# Side-chain requirements of a nanobody against a DUF3820 family protein

The site on this target, a DUF3820 family protein from Gammaproteobacteria, poses a problem of mixed chemistry. Its helices present leucines and other nonpolar side chains alongside acidic and amide groups, so a binder has to cover hydrocarbon while leaving polar atoms access to water or a partner. All structures and outcomes here are computed rather than measured, and every effect on binding is a prediction.

Target sequence: MAAPADPQLLLTLARPMLYGKYRGRRIIDLPEPYLVWLARSGFAAGALGQTLALAYEIKLNGLTPMVIPIINRMSE

Starting nanobody (VHH): QLQLVESGGGLVQAGGSMRLSCAASRNISFFRMGWHRQAPGKQRELVAKIIAVIPVYADSVKGRFTISRDNTKNTVYLQMNSLKVEDTAVYYCAARPYRYPIDYWGQGTQVTVSS

Numbering is sequential along each chain and follows no antibody scheme. Target residues are labelled as such; all others belong to the binder.

Initially, CDR1 places F30 against target L9 and Q50 and pairs R32 with target E57. CDR2 residues 51 to 54 reach from target D6, P7 and L10 to target N61, L63 and M66, while CDR3 contributes Y98 and R99. In each round, a script makes substitutions in the parent sequence, the best design so far.

(1) Model output for S29G with A52F: impaired binding to the target. In the parent sequence, S29 grazes target L9 and A52 rests on target L10; the variant has no reliable placement. The phenyl ring may be too large, or glycine may loosen CDR1, and neither substitution is kept.

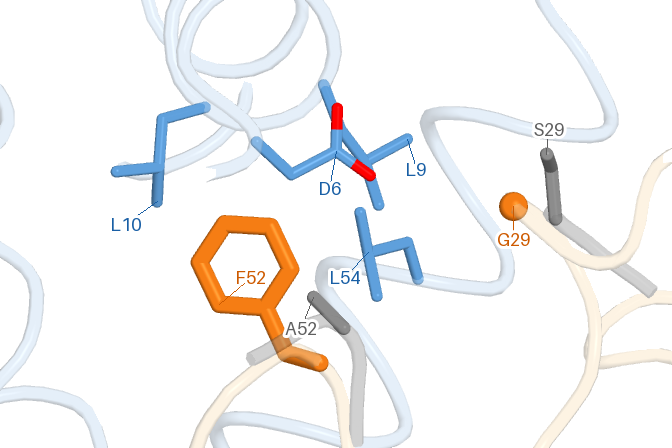
A52F and S29G with target D6, L9, L10 and L54, showing old side chains in gray, new ones in orange and target residues in blue. Each close-up shows one of several predicted models, with close polar atoms joined by dashes; the text counts only contacts that most of the models share.

(2) As a result of R99G, predicted affinity increases. R99 hydrogen-bonds to the backbone of target F43 and A44 and lies along target A45, G49, Q50 and A53. Glycine only skims the surface, and the R32 salt bridge also disappears. These losses do not explain the gain, although CDR3 may settle more easily without a side chain here. R99G enters the parent sequence.

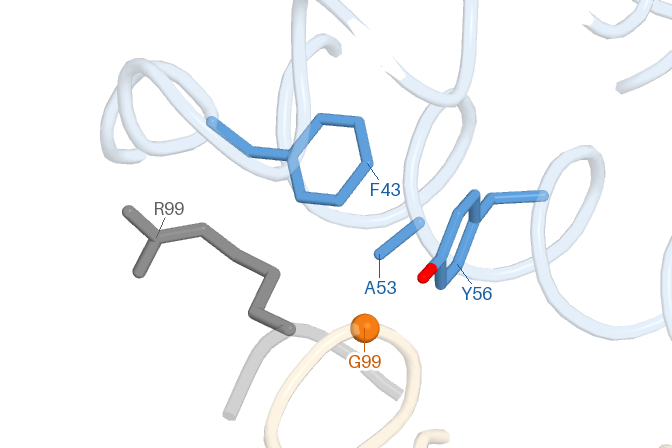
R99G with target F43, A53 and Y56, the old binder superposed on the new pose.

(3) If Y98L is introduced, binding is expected to weaken. The tyrosine covers target A53, L54 and E57, whereas the leucine variant cannot be placed with confidence. The broad ring appears to anchor CDR3 in this sequence, and it stays.

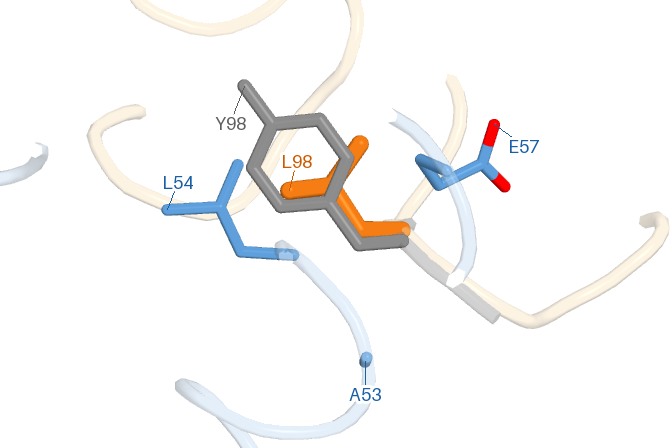
Y98L with target A53, L54 and E57.

(4) For A52V with Y98L, the model indicates impaired binding. The contacts of A52 with target L10, and of Y98 around target L54, give way to an uncertain pose. The pair is discarded, but says little about valine, since Y98L alone is already unfavorable.

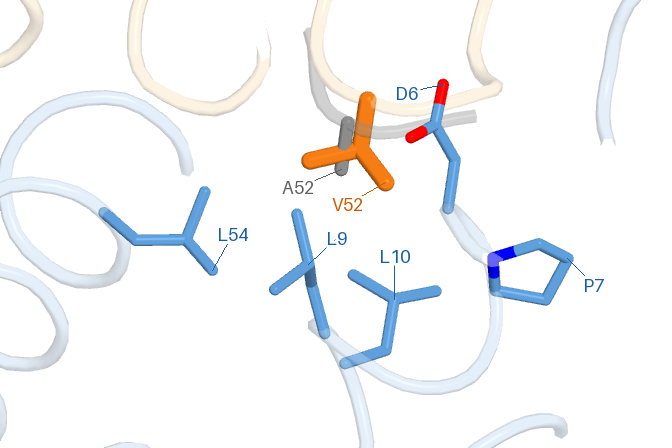
A52V with target D6, P7, L9, L10 and L54.

(5) As a result of F30L and V53I, computed affinity rises. In CDR1, L30 keeps target L9 and releases target Q50. In CDR2, I53 retains target A5 and exchanges target D6 and P7 for L10, plausibly a better match for an aliphatic side chain. R32 regains its salt bridge, while I51 loses target L63 and Y98 loses target A53. Both substitutions are carried forward, their separate contributions unknown.

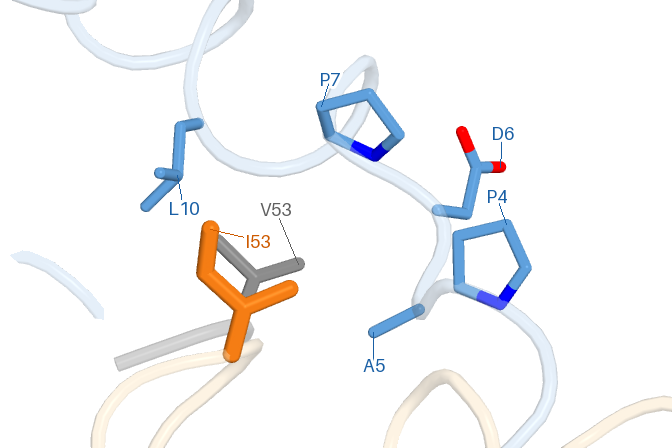
V53I with target P4, A5, D6, P7 and L10.

(6) If Y98L is introduced into this new parent sequence, binding is predicted to weaken. Tyrosine now spans target Q50, L54 and E57, of which leucine retains only L54. The narrower coverage probably outweighs a new contact between I54 and target L10, and Y98 remains.

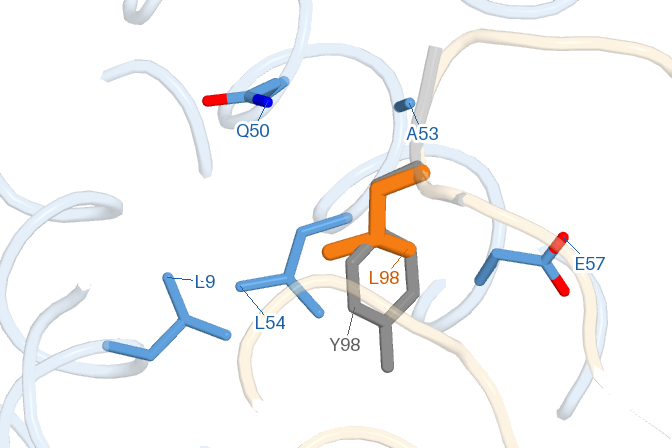
Y98L with target L9, Q50, A53, L54 and E57.

(7) Model output for Y100T: impaired binding. Y100 in CDR3 merely brushes target A45 and G46, and threonine makes no lasting contact. Meanwhile, I51 trades target E57 for L63. These small shifts do not clearly explain the decline, and the substitution is dropped.

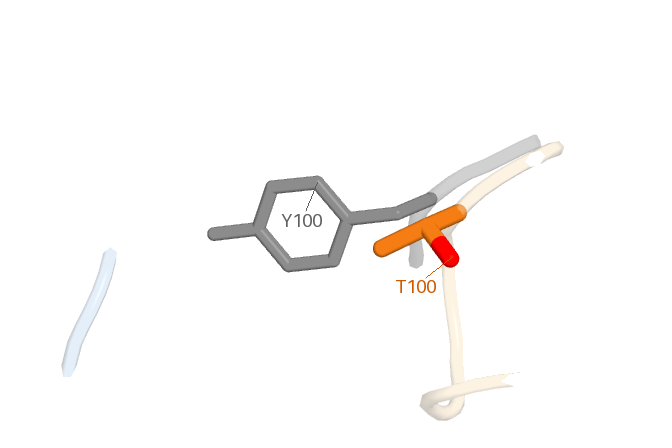
Y100T, the old binder superposed on the new pose, with no target residue near enough to draw.

(8) As a result of G99A, predicted affinity decreases. Alanine, like glycine, lightly touches target F43 and A53. Elsewhere, I53 and framework R69 lose target A5, although R69 gains a salt bridge to target D6. Even a methyl group may restrict the loop enough to shift the binder, and glycine is retained.

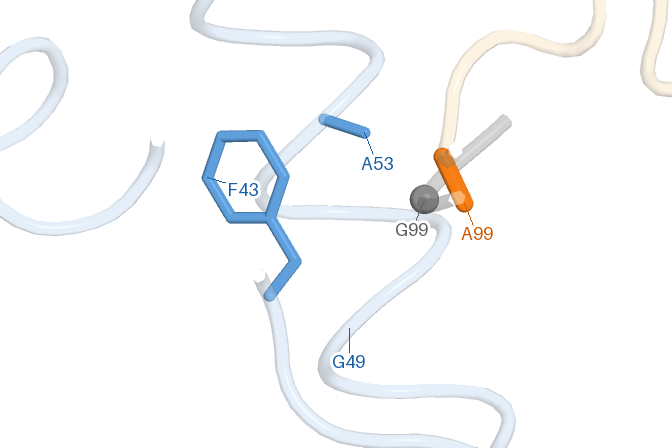
G99A with target F43, G49 and A53.

(9) If A52W is introduced, binding is expected to weaken sharply. The alanine methyl sits against target L10, and with an indole in its place no dependable pose emerges. This single substitution suggests limited room at position 52 and is rejected.

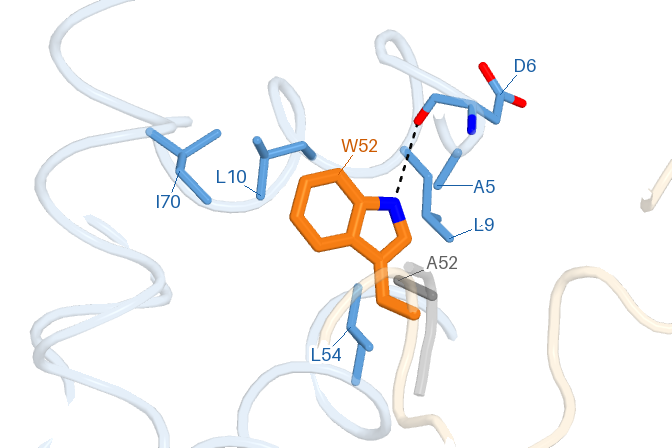
A52W with target A5, D6, L9, L10, L54 and I70.

(10) For A52V with Y98L, retried on the current parent sequence, the model gives impaired binding. Valine extends the contact at position 52 from target L10 to L9 and L54 as well, but L98 gives up target Q50 and E57. The decline resembles that of Y98L alone, making leucine the likelier cause. Neither is adopted.

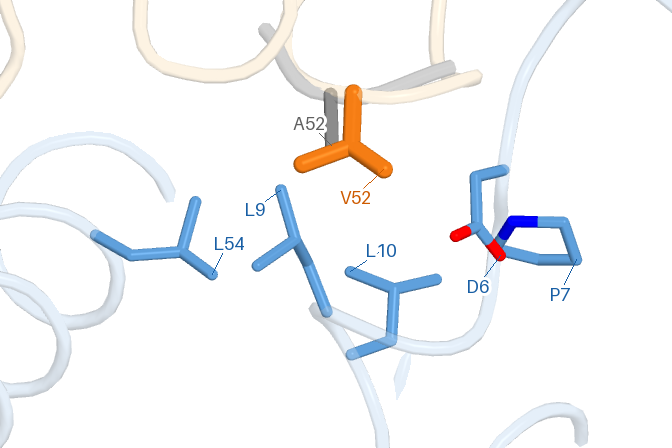
A52V with target D6, P7, L9, L10 and L54.

(11) As a result of A52H and Y98I, computed affinity falls steeply. No reliable pose replaces the contacts of A52 with target L10 and of Y98 with target Q50, L54 and E57. A polar ring among leucines and a branched replacement for tyrosine could each contribute. The parent sequence stands.

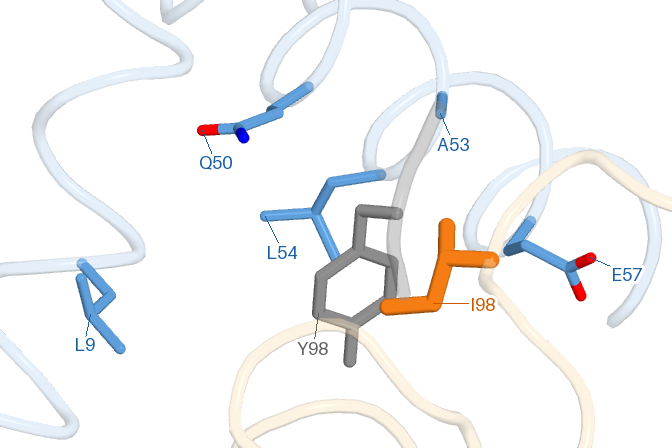
Y98I with target L9, Q50, A53, L54 and E57.

(12) If Y100I is introduced, predicted binding stays about the same. Isoleucine loses the glancing contact with target A45 and G46, as threonine does, so that contact seems dispensable. Size or hydrophobicity may instead matter to the loop itself. Y100 is kept.

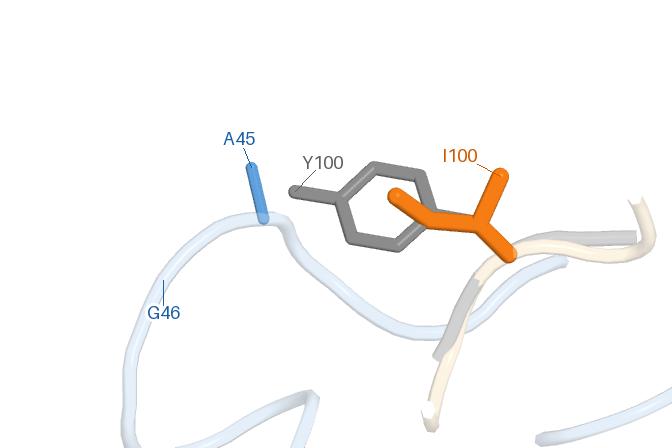
Y100I with target A45 and G46.

(13) Model output for I51L, I53L and G99K: severely impaired binding. In the parent sequence, I51 meets target E57 and N61, I53 meets target A5 and L10, and G99 lies near target F43. The variant has no trustworthy placement and is set aside. Altered branching in CDR2, a long side chain at 99, or both may be responsible.

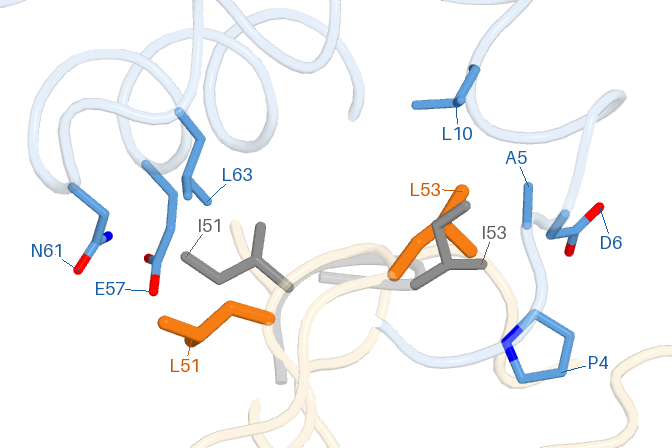
I53L and I51L with target P4, A5, D6, L10, E57, N61 and L63.

(14) With R32Y, A52M and G99H, predicted affinity drops greatly, and the pose becomes uncertain. The substitutions remove the charge paired with target E57, lengthen the side chain facing target L10 and add a ring near target F43. Crowding is plausible, but no cause is isolated and none of the three is retained.

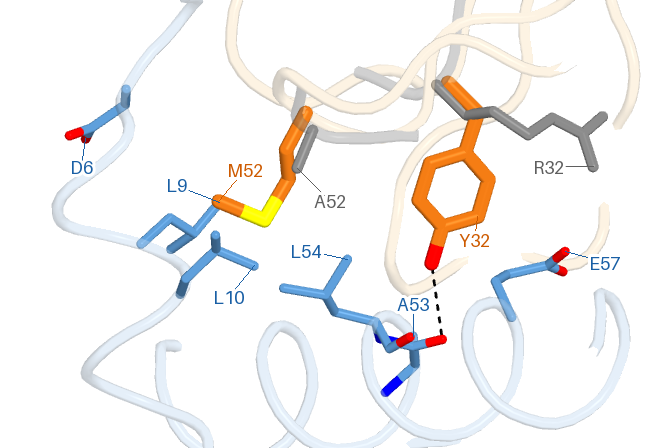
A52M and R32Y with target D6, L9, L10, A53, L54 and E57.

(15) If V56W and Y98F are introduced, binding is expected to weaken greatly. V56 in CDR2 skims target N61 and L63, whereas tryptophan finds no stable partner. F98 keeps target L54 and E57 and exchanges target Q50 for A53. Target E57 gains a hydrogen bond to the G99 backbone but loses its salt bridge with R32, and I53 and R69 leave target A5. Either the added bulk or the missing hydroxyl could drive this rearrangement, and both substitutions are dropped.

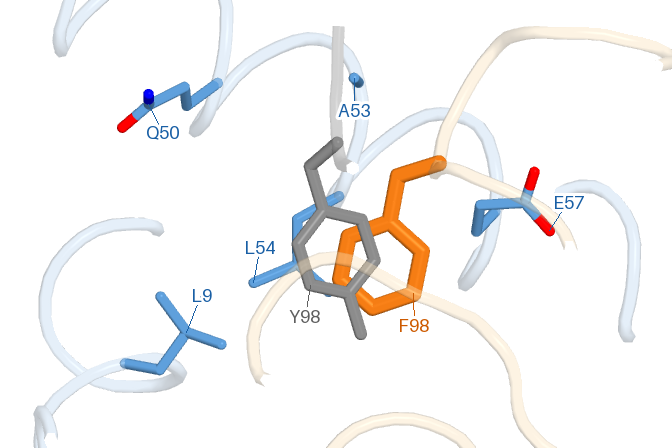
Y98F with target L9, Q50, A53, L54 and E57.

(16) Model output for R32I, A52V and P97L: improved binding. I32 lies against target E57, whose salt bridge passes from R32 to R96 in CDR3. L97 grazes the same glutamate, where proline has no lasting contact. V52 reaches target L9 and L54 in addition to L10, apparently filling space among the leucines. I51 also trades target E57 for L63, and Y98 regains target A53. All three substitutions join the parent sequence, with no separate credit assignable.

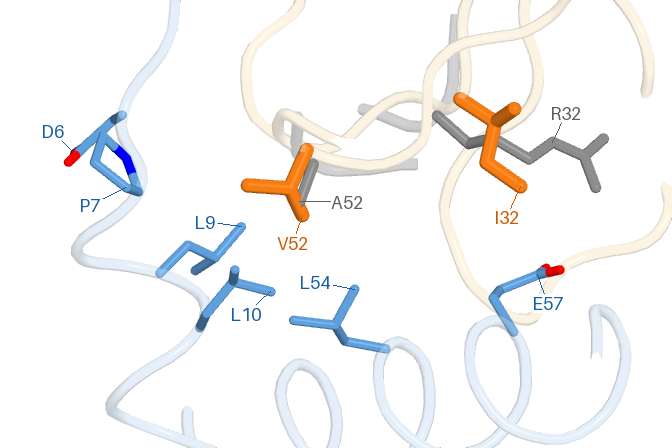
A52V and R32I with target D6, P7, L9, L10, L54 and E57.

(17) As a result of I51T and I53F, computed affinity decreases sharply. The isoleucines contact target N61 and L63, and target A5, P7 and L10, respectively; the variant cannot be positioned reliably. Threonine may supply too little nonpolar surface, and phenylalanine too much bulk. Both isoleucines remain.

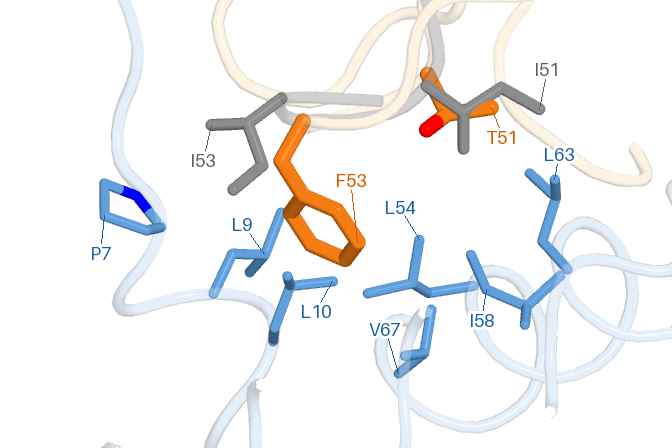
I53F and I51T with target P7, L9, L10, L54, I58, L63 and V67, the variant superposed on the earlier pose.

(18) If Y98L is introduced into the present parent sequence, binding is predicted to improve. Leucine holds target A53 and L54 while releasing E57. The G99 backbone also loses a hydrogen bond to that glutamate, and I51 loses target L63, so contacts alone do not explain the gain. The variant differs from that of round 10 only by I32 and L97, which may let leucine seat against target A53 as well as L54. Y98L is carried forward.

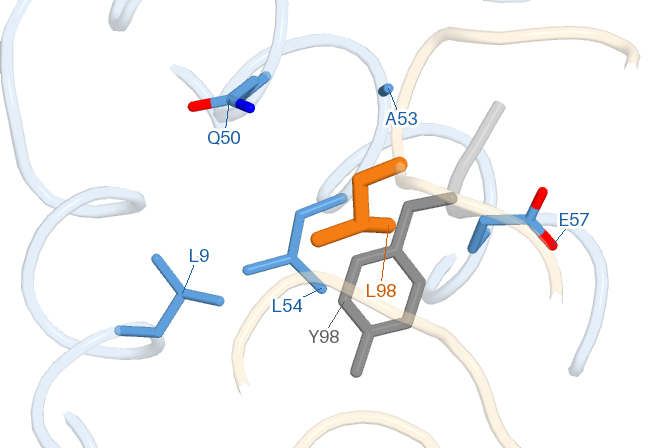
Y98L with target L9, Q50, A53, L54 and E57.

(19) For I51T alone, the model indicates severely impaired binding. I51 rests against target N61, and the smaller, more polar threonine leaves no credible pose. Isoleucine may support the shape of CDR2 beyond its direct contact, and it is retained. I51T could therefore account for round 17 without any penalty from I53F.

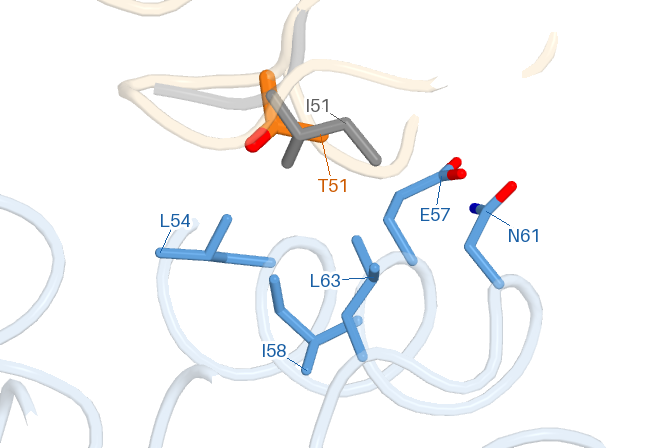
I51T with target L54, E57, I58, N61 and L63, the variant superposed on the earlier pose.

The best design is that of round 18, carrying F30L, R32I, A52V, V53I, P97L, Y98L and R99G. Its predicted binding is far better than that of the starting nanobody, and its interface is modelled with confidence.

Final sequence: QLQLVESGGGLVQAGGSMRLSCAASRNISLFIMGWHRQAPGKQRELVAKIIVIIPVYADSVKGRFTISRDNTKNTVYLQMNSLKVEDTAVYYCAARLLGYPIDYWGQGTQVTVSS

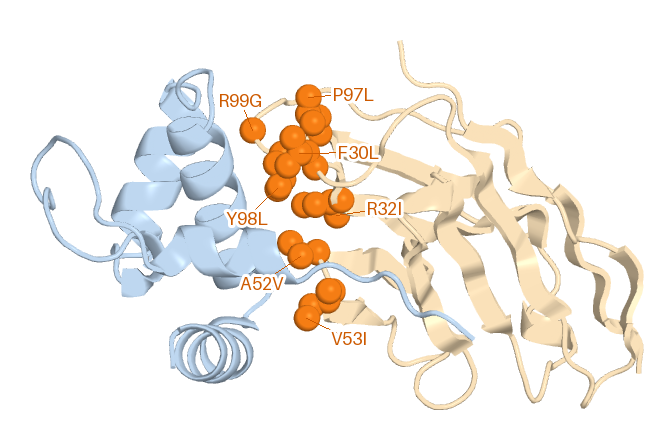
The final complex, with the target in pale blue, the binder in pale orange and side chains that differ from the start as orange spheres.

For this target, the predictions favor medium-sized aliphatic side chains over the leucine-rich surface. V52 meets target L9, L10 and L54, flanked by L30 on target L9, I53 on target A5, P7 and L10, and L98 on target A53 and L54. I54 and V56 cover the area around target L63, and framework D70 touches target P4. Among the polar groups, target N61 receives a hydrogen bond from K49 and packing from I51, while target E57 lies against I32.

The predictions also favor isoleucine over threonine at 51, and glycine over alanine or arginine at 99. They disfavor threonine at 100, tryptophan at 52 and the pairing of V56W with Y98F; other large residues at 52 also fare poorly, though they are tested only in combination. The preference at 98 depends on its neighbors: tyrosine is favored alongside R32, A52 and P97, and leucine once I32, V52 and L97 are in place.